Client: How can a nanobody grip a site that mixes greasy and charged helical side chains with polar loops? The target is the LpdD-like chaperone-like domain-containing protein from Clostridium.

Target sequence: MIKIERCYKNINIKLEAIFVGDDLCAVVTGGDKPHVGAISVYSKEEGIKTISLKNHKDYIIGEIFINSIKDSFNGNISVSCGIHIDNISKEQIEDIYECCNKIFQESKVELYKVTTNLNEVEK

Starting nanobody: EVQLVESGGGLVKPGGSLRLSCAASGFTFSDHNMAWFRQAPGKEREFVSAIEPNGEEVYVDSVKGRFTISRDNAKNSLYLQMNSLRAEDTAVYYCAAADKGKGRRRAAYYWGQGTLVTVSS

This is the structural model for those sequences.
């Protein structure tokens, strides 16, 4: 299980991810009223497919997550994303992206740490 | 078939530098994530750094700013420049290549034999 939480300029964002067999299922939440705004799924065969709820831009964060890790990980990826701040300013939107990028880079490190060695050569 | 051969380890004083090399064969080097891991005596193998086909570099916090990973796709070679070495960097360093198979399990690594780095007064 991967769990990363960061507070940046009073904006709290959390990523939690579990392995489902060889695949990764992640949730990214944050702000004042965390929720589900968009869901994205990725496979190498089909690329990214996203379902967004009306008037939500959470899909941008979810697709950034997938693009950040898809080359570090061989499995399929799903991500549910919901970050909400009442009366959000342009500055706060930029702060959210900066915080998310830091969290997503940390998740890459965690993925490299947990990968399993499967060396097929017998001595 | 897949072979990874590390070199460049040795004994060095704290504050010193070493450059590790890894010669790779048996796969399309340029398409793979390449990584360095290390294992200190009595400890579990731990991730140090990775470099992806697009050139993106990943480091654990303990080596960030001191170690630089690089690759030369024309020579099928992976490198780790280690500067400002500390006693806690003492370990066997392993070159690793991520398996790229579609529909396979989580990223799996092929491993080299390792090269010993000792940082001691």
């Amino acid at each position: 299980m991967i769990k990363i939480e960061r507070c940046y300029k009073n904006i709290n964002i959390k990523l939690e991810a579990i392995f489902v067999g060889d695949d990764l299922c992640a949730v990214v939440t944050g702000g004042d009223k965390p929720h589900v705004g968009a869901i994205s799924v990725y496979s190498k065969e089909e690329g990214i497919k996203t379902i967004s709820l009306k008037n939500h831009k959470d899909y941008i964060i979810g697709e950034i997550f997938i693009n950040s890790i898809k080359d570090s990980f061989n499995g399929n990826i799903s991500v549910s994303c919901g970050i909400h701040i009442d009366n959000i300013s342009k500055e706060q939107i930029e702060d959210i992206y900066e915080c998310c990028n830091k969290i997503f880079q940390e998740s890459k490190v965690e993925l490299y740490k947990v990968t399993t060695n499967l060396n097929e050569v017998e001595k | 078939e897949v072979q990874l051969v590390e070199s460049g380890g040795g004994l060095v004083k704290p504050g010193g530098s070493l450059r590790l090399s890894c010669a790779a064969s048996g796969f399309t080097f340029s398409d793979h994530n390449m990584a360095w891991f290390r294992q200190a005596p009595g400890k579990e193998r731990e991730f140090v750094s990775a470099i992806e086909p697009n050139g993106e570099e990943v480091y654990v916090d303990s080596v960030k700013g001191r170690f630089t990973i690089s690759r030369d796709n024309a020579k099928n070679s992976l490198y780790l420049q280690m500067n400002s070495l500390r006693a806690e960097d003492t370990a066997v360093y392993y070159c690793a290549a991520a398996d790229k198979g579609k529909g396979r399990r989580r990223a799996a690594y092929y491993w080299g034999q390792g090269t010993l780095v000792t940082v001691s007064s």

Consultant: It must cover nonpolar surface while finding partners for any polar groups it buries. Every structure and outcome here is computed, not measured. Numbering runs sequentially along each chain, without an antibody scheme. Mutations are always in the binder, and each contact names the binder residue first.

Client: Does K102P/R106G/A107L help or harm? In CDR3, K102 has no stable contact, R106 lies against target F19, D22 and F73, and A107 against T115.

Consultant: It is predicted to help, and becomes the parent sequence. The binder shifts, G106's backbone hydrogen-bonds to N119, L107 meets S72, and P102 stays free. Glycine may let the loop settle differently, though no mutation is isolated.

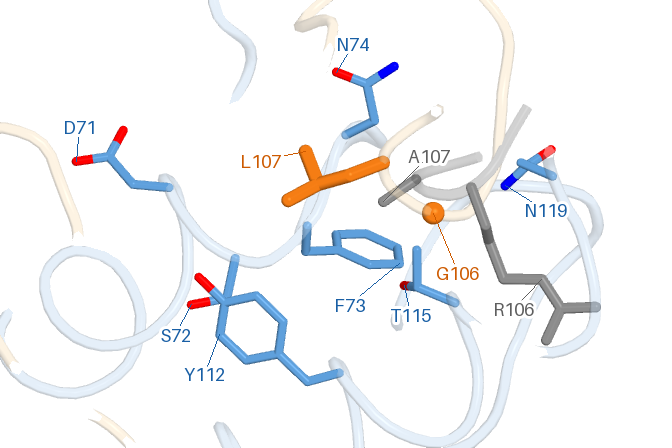
R106G/A107L near target S72, T115 and N119, with old side chains gray, new ones orange and target residues blue. Here and below, any dashes link polar atoms that lie close in one sampled model; the text counts only contacts that most of the models share.

Client: Does E56Y/G106T enhance binding? E56, in CDR2, hydrogen-bonds to target Q105 and pairs with K108; G106 bonds to N119.

Consultant: No, predicted binding falls. Y56 keeps the Q105 bond and rests on K108, while T106 only grazes D22 and N74. Lost glycine flexibility could be responsible.

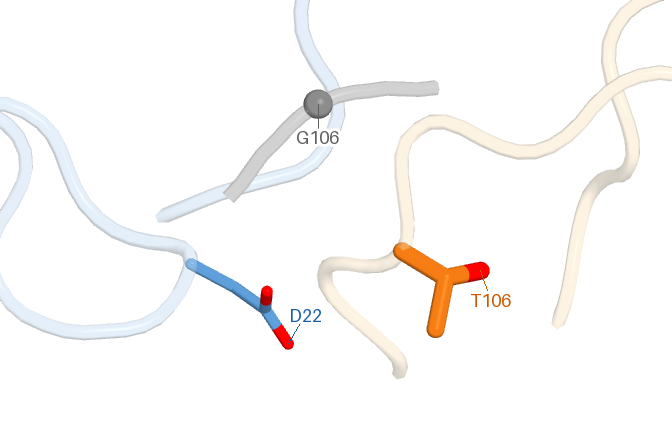
G106T near target D22, with the old binder overlaid on the new pose.

Client: Does N33P/G101S/A108S improve affinity over the parent sequence? N33, in CDR1, bonds to target Y112 and the D71 backbone. In CDR3, G101's backbone bonds to N74, and A108 touches V121.

Consultant: No, modelled affinity is poorer. In a shifted pose, P33 touches Y112, S101 keeps the N74 bond, and S108 meets L118. Proline cannot donate asparagine's hydrogen bonds, which may contribute.

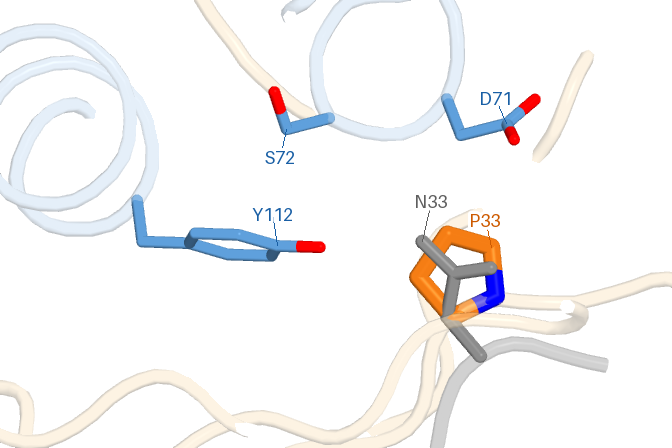
N33P beside target D71, S72 and Y112.

Client: Would E56N/V58L make a poorer binder? E56 engages target Q105 and K108; nearby V58 covers K108, V109 and Y112.

Consultant: No, a better one is predicted, and this becomes the parent sequence. N56 keeps the Q105 bond without the salt bridge, L58 additionally reaches Q105, and E57's backbone bonds there too. The longer leucine plausibly covers the helix more fully.

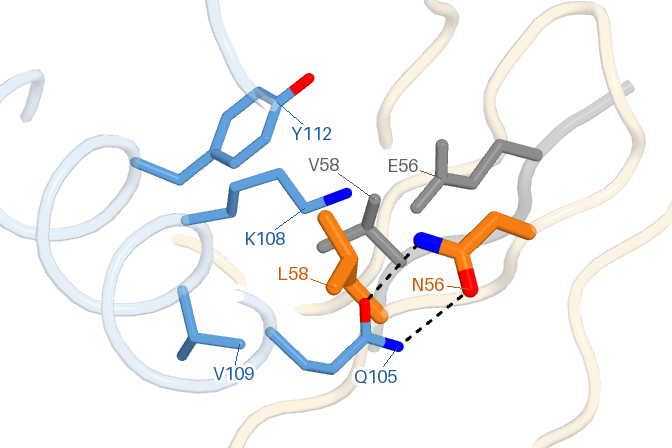
E56N/V58L against target Q105, K108, V109 and Y112.

Client: Does N33H/L107Y help or harm? N33 now touches target S72 and bonds to Y112; L107 sits against F73 and L111.

Consultant: It harms predicted binding. The pose moves, H33 bonds to the D71 backbone, and Y107 merely brushes N119. D99 and G106 lose their bonds to N74. Tyrosine may fit leucine's nonpolar spot badly.

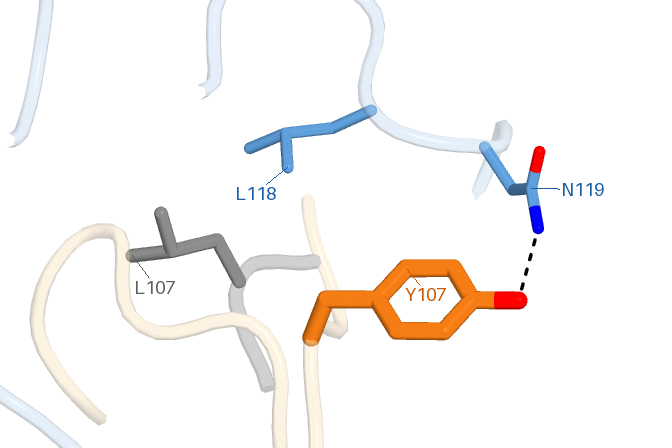
L107Y near target L118 and N119, with the old binder overlaid on the new pose.

Client: Does G103R/A108S/Y109P strengthen binding? In CDR3, G103 has no stable partner, A108 skims target N74, and Y109 leans on Y112.

Consultant: No, computed binding weakens. The binder shifts, all three new residues make only glancing contacts, and K100 approaches the like-charged K44. Proline may distort the loop.

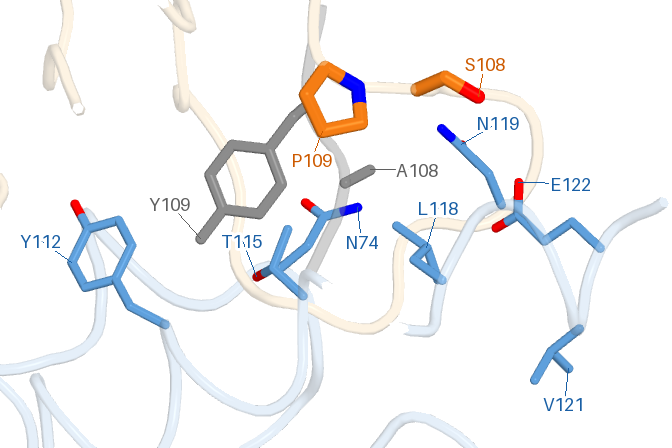
A108S/Y109P near target N74, Y112, L118 and N119.

Client: Does P53T/Y109A give better affinity? P53, in CDR2, lacks a lasting contact; Y109 touches target Y112.

Consultant: No, predicted affinity is about equal, so the parent sequence stays. The pose shifts and neither new residue holds the target, suggesting that the binder's Y109 ring is dispensable here.

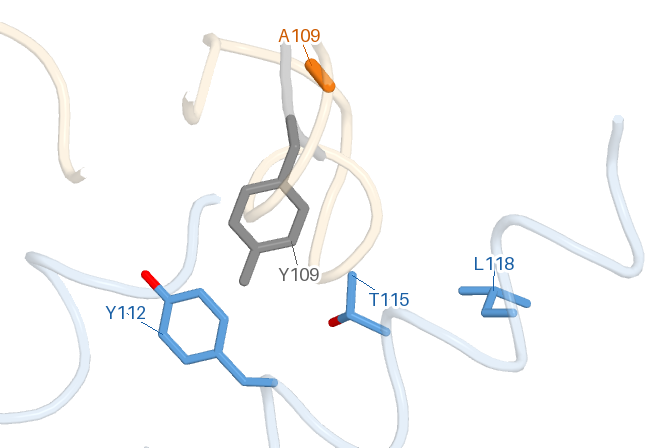
Y109A near target Y112, T115 and L118.

Client: Suppose A50W/R105F were present. Would binding suffer? A50, in CDR2, touches target Y112; R105, in CDR3, touches D22 and pairs with D23.

Consultant: Yes, it is expected to suffer greatly. W50 still meets Y112, but the pose changes and F105 lies against F19, F73 and V114. Crowding by tryptophan or the lost charge pair could outweigh that new packing.

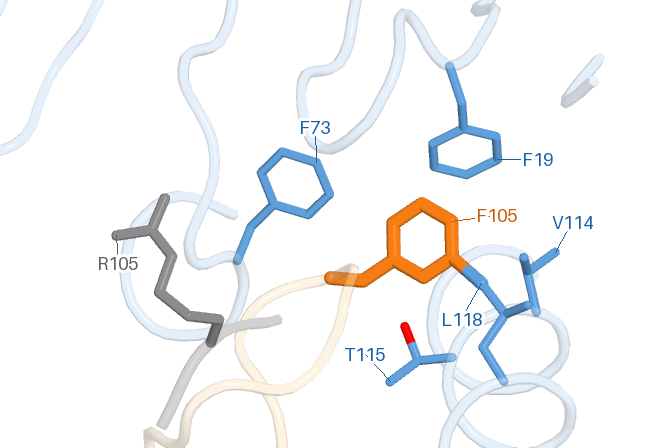
R105F near target F19, F73 and V114, with the old binder overlaid on the new pose.

Client: Does N33P/L58P/L107I help or harm? N33 contacts target S72 and Y112, L58 spans Q105, K108, V109 and Y112, and L107 meets F73 and L111.

Consultant: It does great harm in the model. I107 gains contacts, including a backbone bond to T116, but P33 keeps only S72, and P58 only K108 and Y112. N56 and E57 lose their Q105 bonds, so proline may be deforming CDR2.

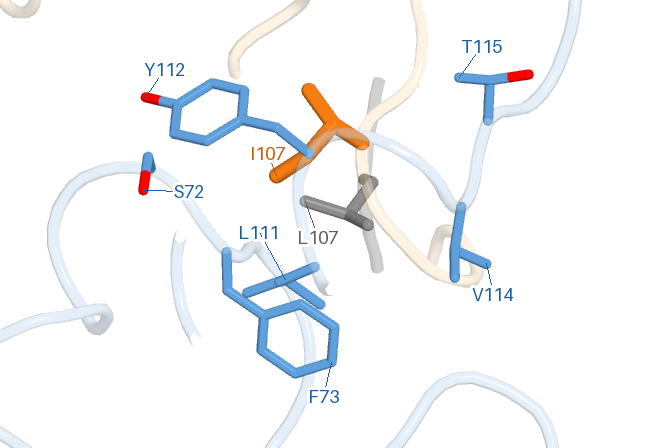
L107I among target S72, F73, L111 and Y112.

Client: Does K100T/R104K enhance binding? In CDR3, K100 grazes target K44, D71 and N74, and R104 rests on N74.

Consultant: No, predicted binding is essentially unaltered, and this step is not kept. T100 touches S72 and makes a backbone bond to K44, while K104 still meets N74. The added contacts bring no evident benefit.

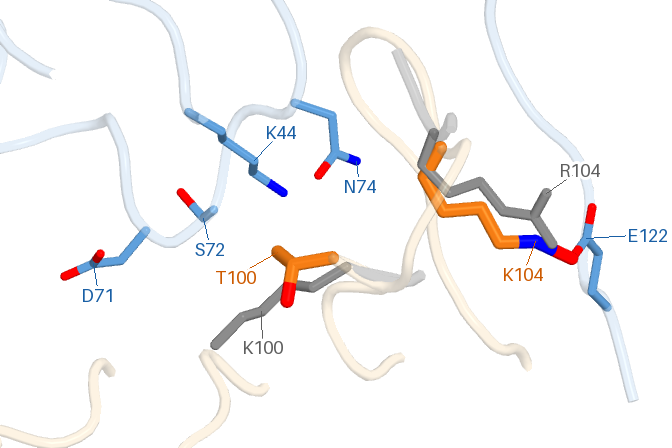
K100T/R104K near target K44, S72 and N74.

Client: Does E52N/R104S raise affinity? E52, in CDR2, forms a salt bridge with target K108; R104 touches N74.

Consultant: No, computed affinity is far poorer. S104 hydrogen-bonds to N74, but N52 has no stable partner, and bonds to target Q105 and Y112 disappear. The glutamate's charge probably anchors CDR2.

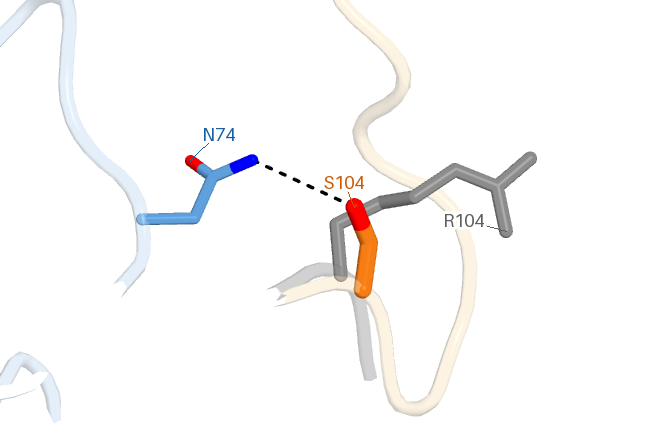
R104S beside target N74.

Client: Would E52T/R104Y/Y109L make a poorer binder? The old residues contact target K108, N74 and Y112, respectively.

Consultant: Yes, a far poorer one is predicted. No reliable arrangement emerges, so there are no new contacts to interpret, though removing the glutamate is again a suspect.

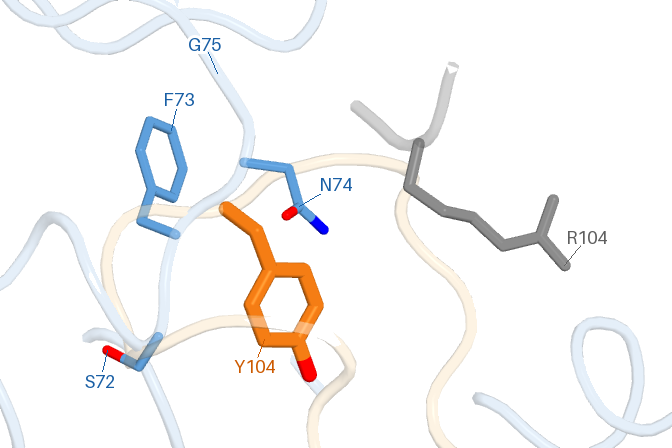
R104Y near target S72, F73 and N74, with the variant overlaid on the earlier pose.

Client: Does N56D/E57T/G106L help or harm? N56 and the E57 backbone bond to target Q105; G106's backbone bonds to N74.

Consultant: It harms modelled binding. D56 pairs with K108, T57 scarcely reaches Q105, and L106 meets F19, V114 and L118. These gains apparently fail to repay the lost hydrogen bonds.

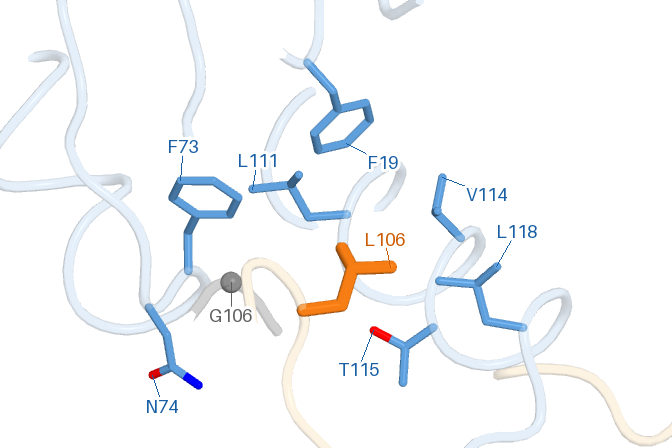
G106L near target F19, N74, V114 and L118.

Client: Does A50F/R105N/L107W enhance binding? A50 touches target Y112, R105 engages D22 and D23, and L107 meets F73 and L111.

Consultant: No, predicted binding drops sharply, and the binder cannot be placed with confidence. Oversized rings or the missing positive charge are possible causes.

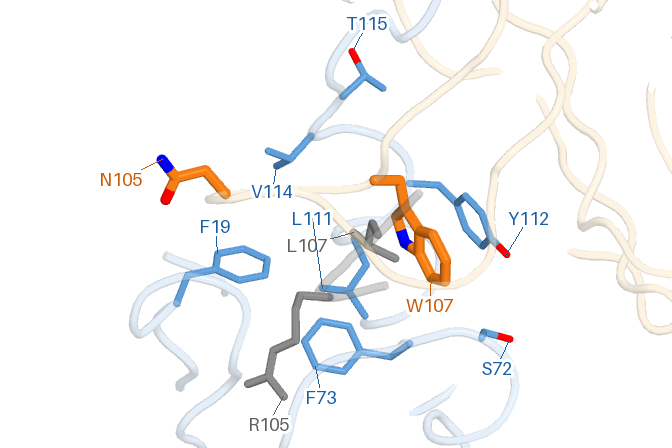
R105N/L107W with target F19, F73, L111 and Y112.

Client: Does L107I/Y109P give better affinity? L107 lies against target F73 and L111, and Y109 against Y112.

Consultant: No, expected affinity is poorer. I107 only skims T115, and P109 brushes N119 and E120. Since an earlier step tolerated Y109A, proline's rigidity or isoleucine's branching seems likelier to matter than the missing ring.

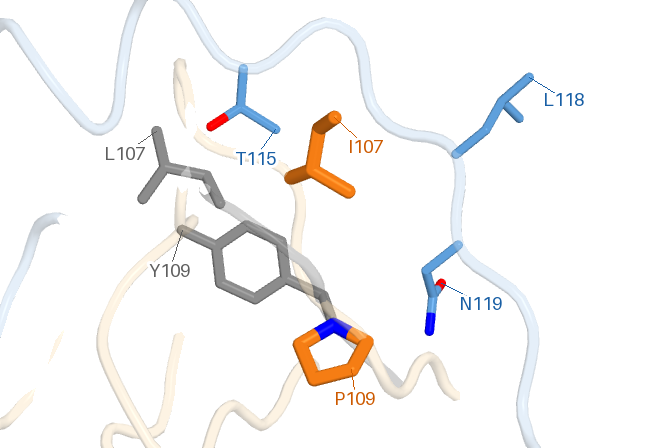
L107I/Y109P near target T115 and N119, with the old binder overlaid on the new pose.

Client: Would D99Y/G106M/L107I weaken binding? In CDR3, the D99 and G106 backbones bond to target N74; L107 touches F73 and L111.

Consultant: Yes, according to the prediction. Y99 grazes E122, M106 covers F19, F73 and T115, and I107 meets Y112. Again, greasy contacts seem a poor exchange for the loop's fit against target N74.

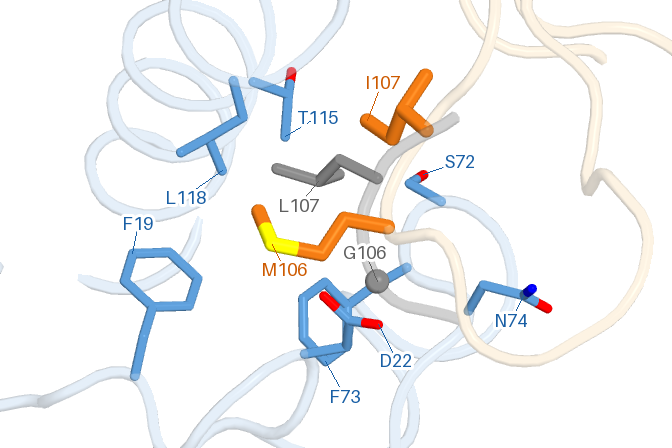
G106M/L107I near target F19, F73, N74 and T115.

Client: Does A98V/A108S help or harm? A98, in CDR3, has no stable contact, and A108 skims target N74.

Consultant: It helps predicted binding and becomes the parent sequence. V98 reaches S72 and Y112, S108 still skims N74, and Y109 gains a hydrogen bond to T115. Valine may fill a gap, although serine's share cannot be separated.

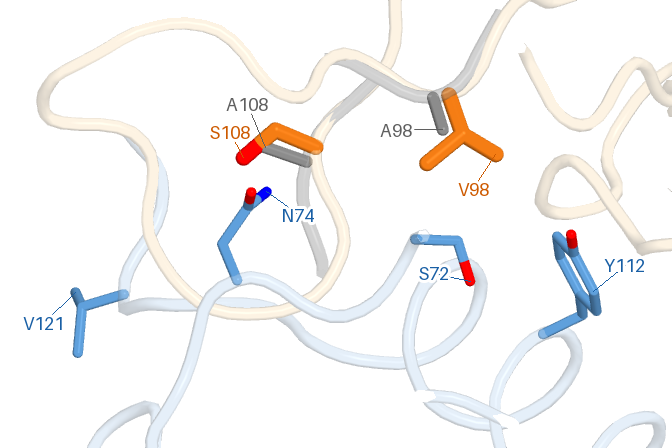
A98V/A108S near target S72, N74 and Y112.

Client: Does A35V/E52A/E57Y enhance binding? A35, in CDR1, grazes target Y112, E52 pairs with K108, and E57's backbone bonds to Q105.

Consultant: No, computed binding is greatly reduced. V35 meets Y112 while V98 loses it, and neither A52 nor Y57 holds the target. Every step removing the binder's E52 fares very badly, implicating its salt bridge, though other mutations always accompany it.

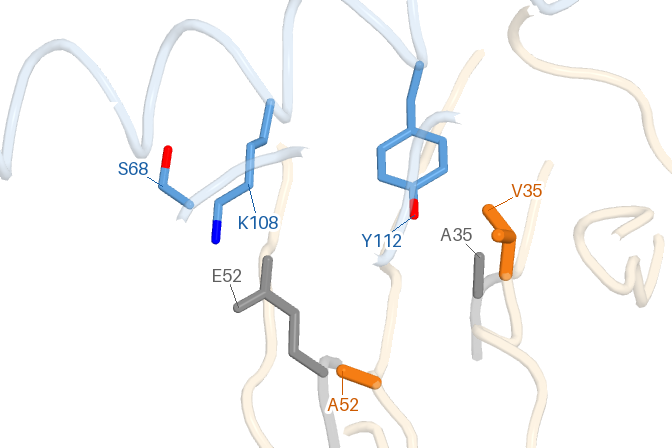
A35V/E52A near target S68, K108 and Y112.

Client: Which design comes out best overall?

Consultant: The one carrying E56N/V58L/A98V/K102P/R106G/A107L/A108S. It is predicted to bind far better than the start, with a confidently modelled interface.

Final sequence: EVQLVESGGGLVKPGGSLRLSCAASGFTFSDHNMAWFRQAPGKEREFVSAIEPNGNELYVDSVKGRFTISRDNAKNSLYLQMNSLRAEDTAVYYCAAVDKGPGRRGLSYYWGQGTLVTVSS

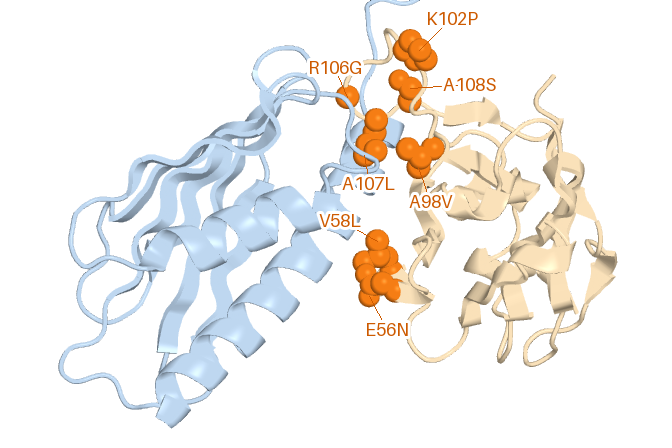
The final complex, with the target pale blue, the binder pale orange and mutated side chains as orange spheres.

Client: So what does this target want from a binder?

Consultant: The predictions favor moderately sized nonpolar side chains around target Y112: binder L58, V98 and L107, with small A50 and framework F47 alongside. They favor complementary charges, with E52 facing target K108 and R105 facing the acidic D22 loop. Hydrogen bonds complete the fit, from N56 and the E57 backbone to target Q105, and from the D99 and flexible G106 backbones to target N74.

They disfavor variants that remove either charge, put large rings at binder positions 50 or 107, replace G106 or L107, or introduce proline at 33, 58 or 109. Because the mutations come in groups, each of these preferences remains an inference.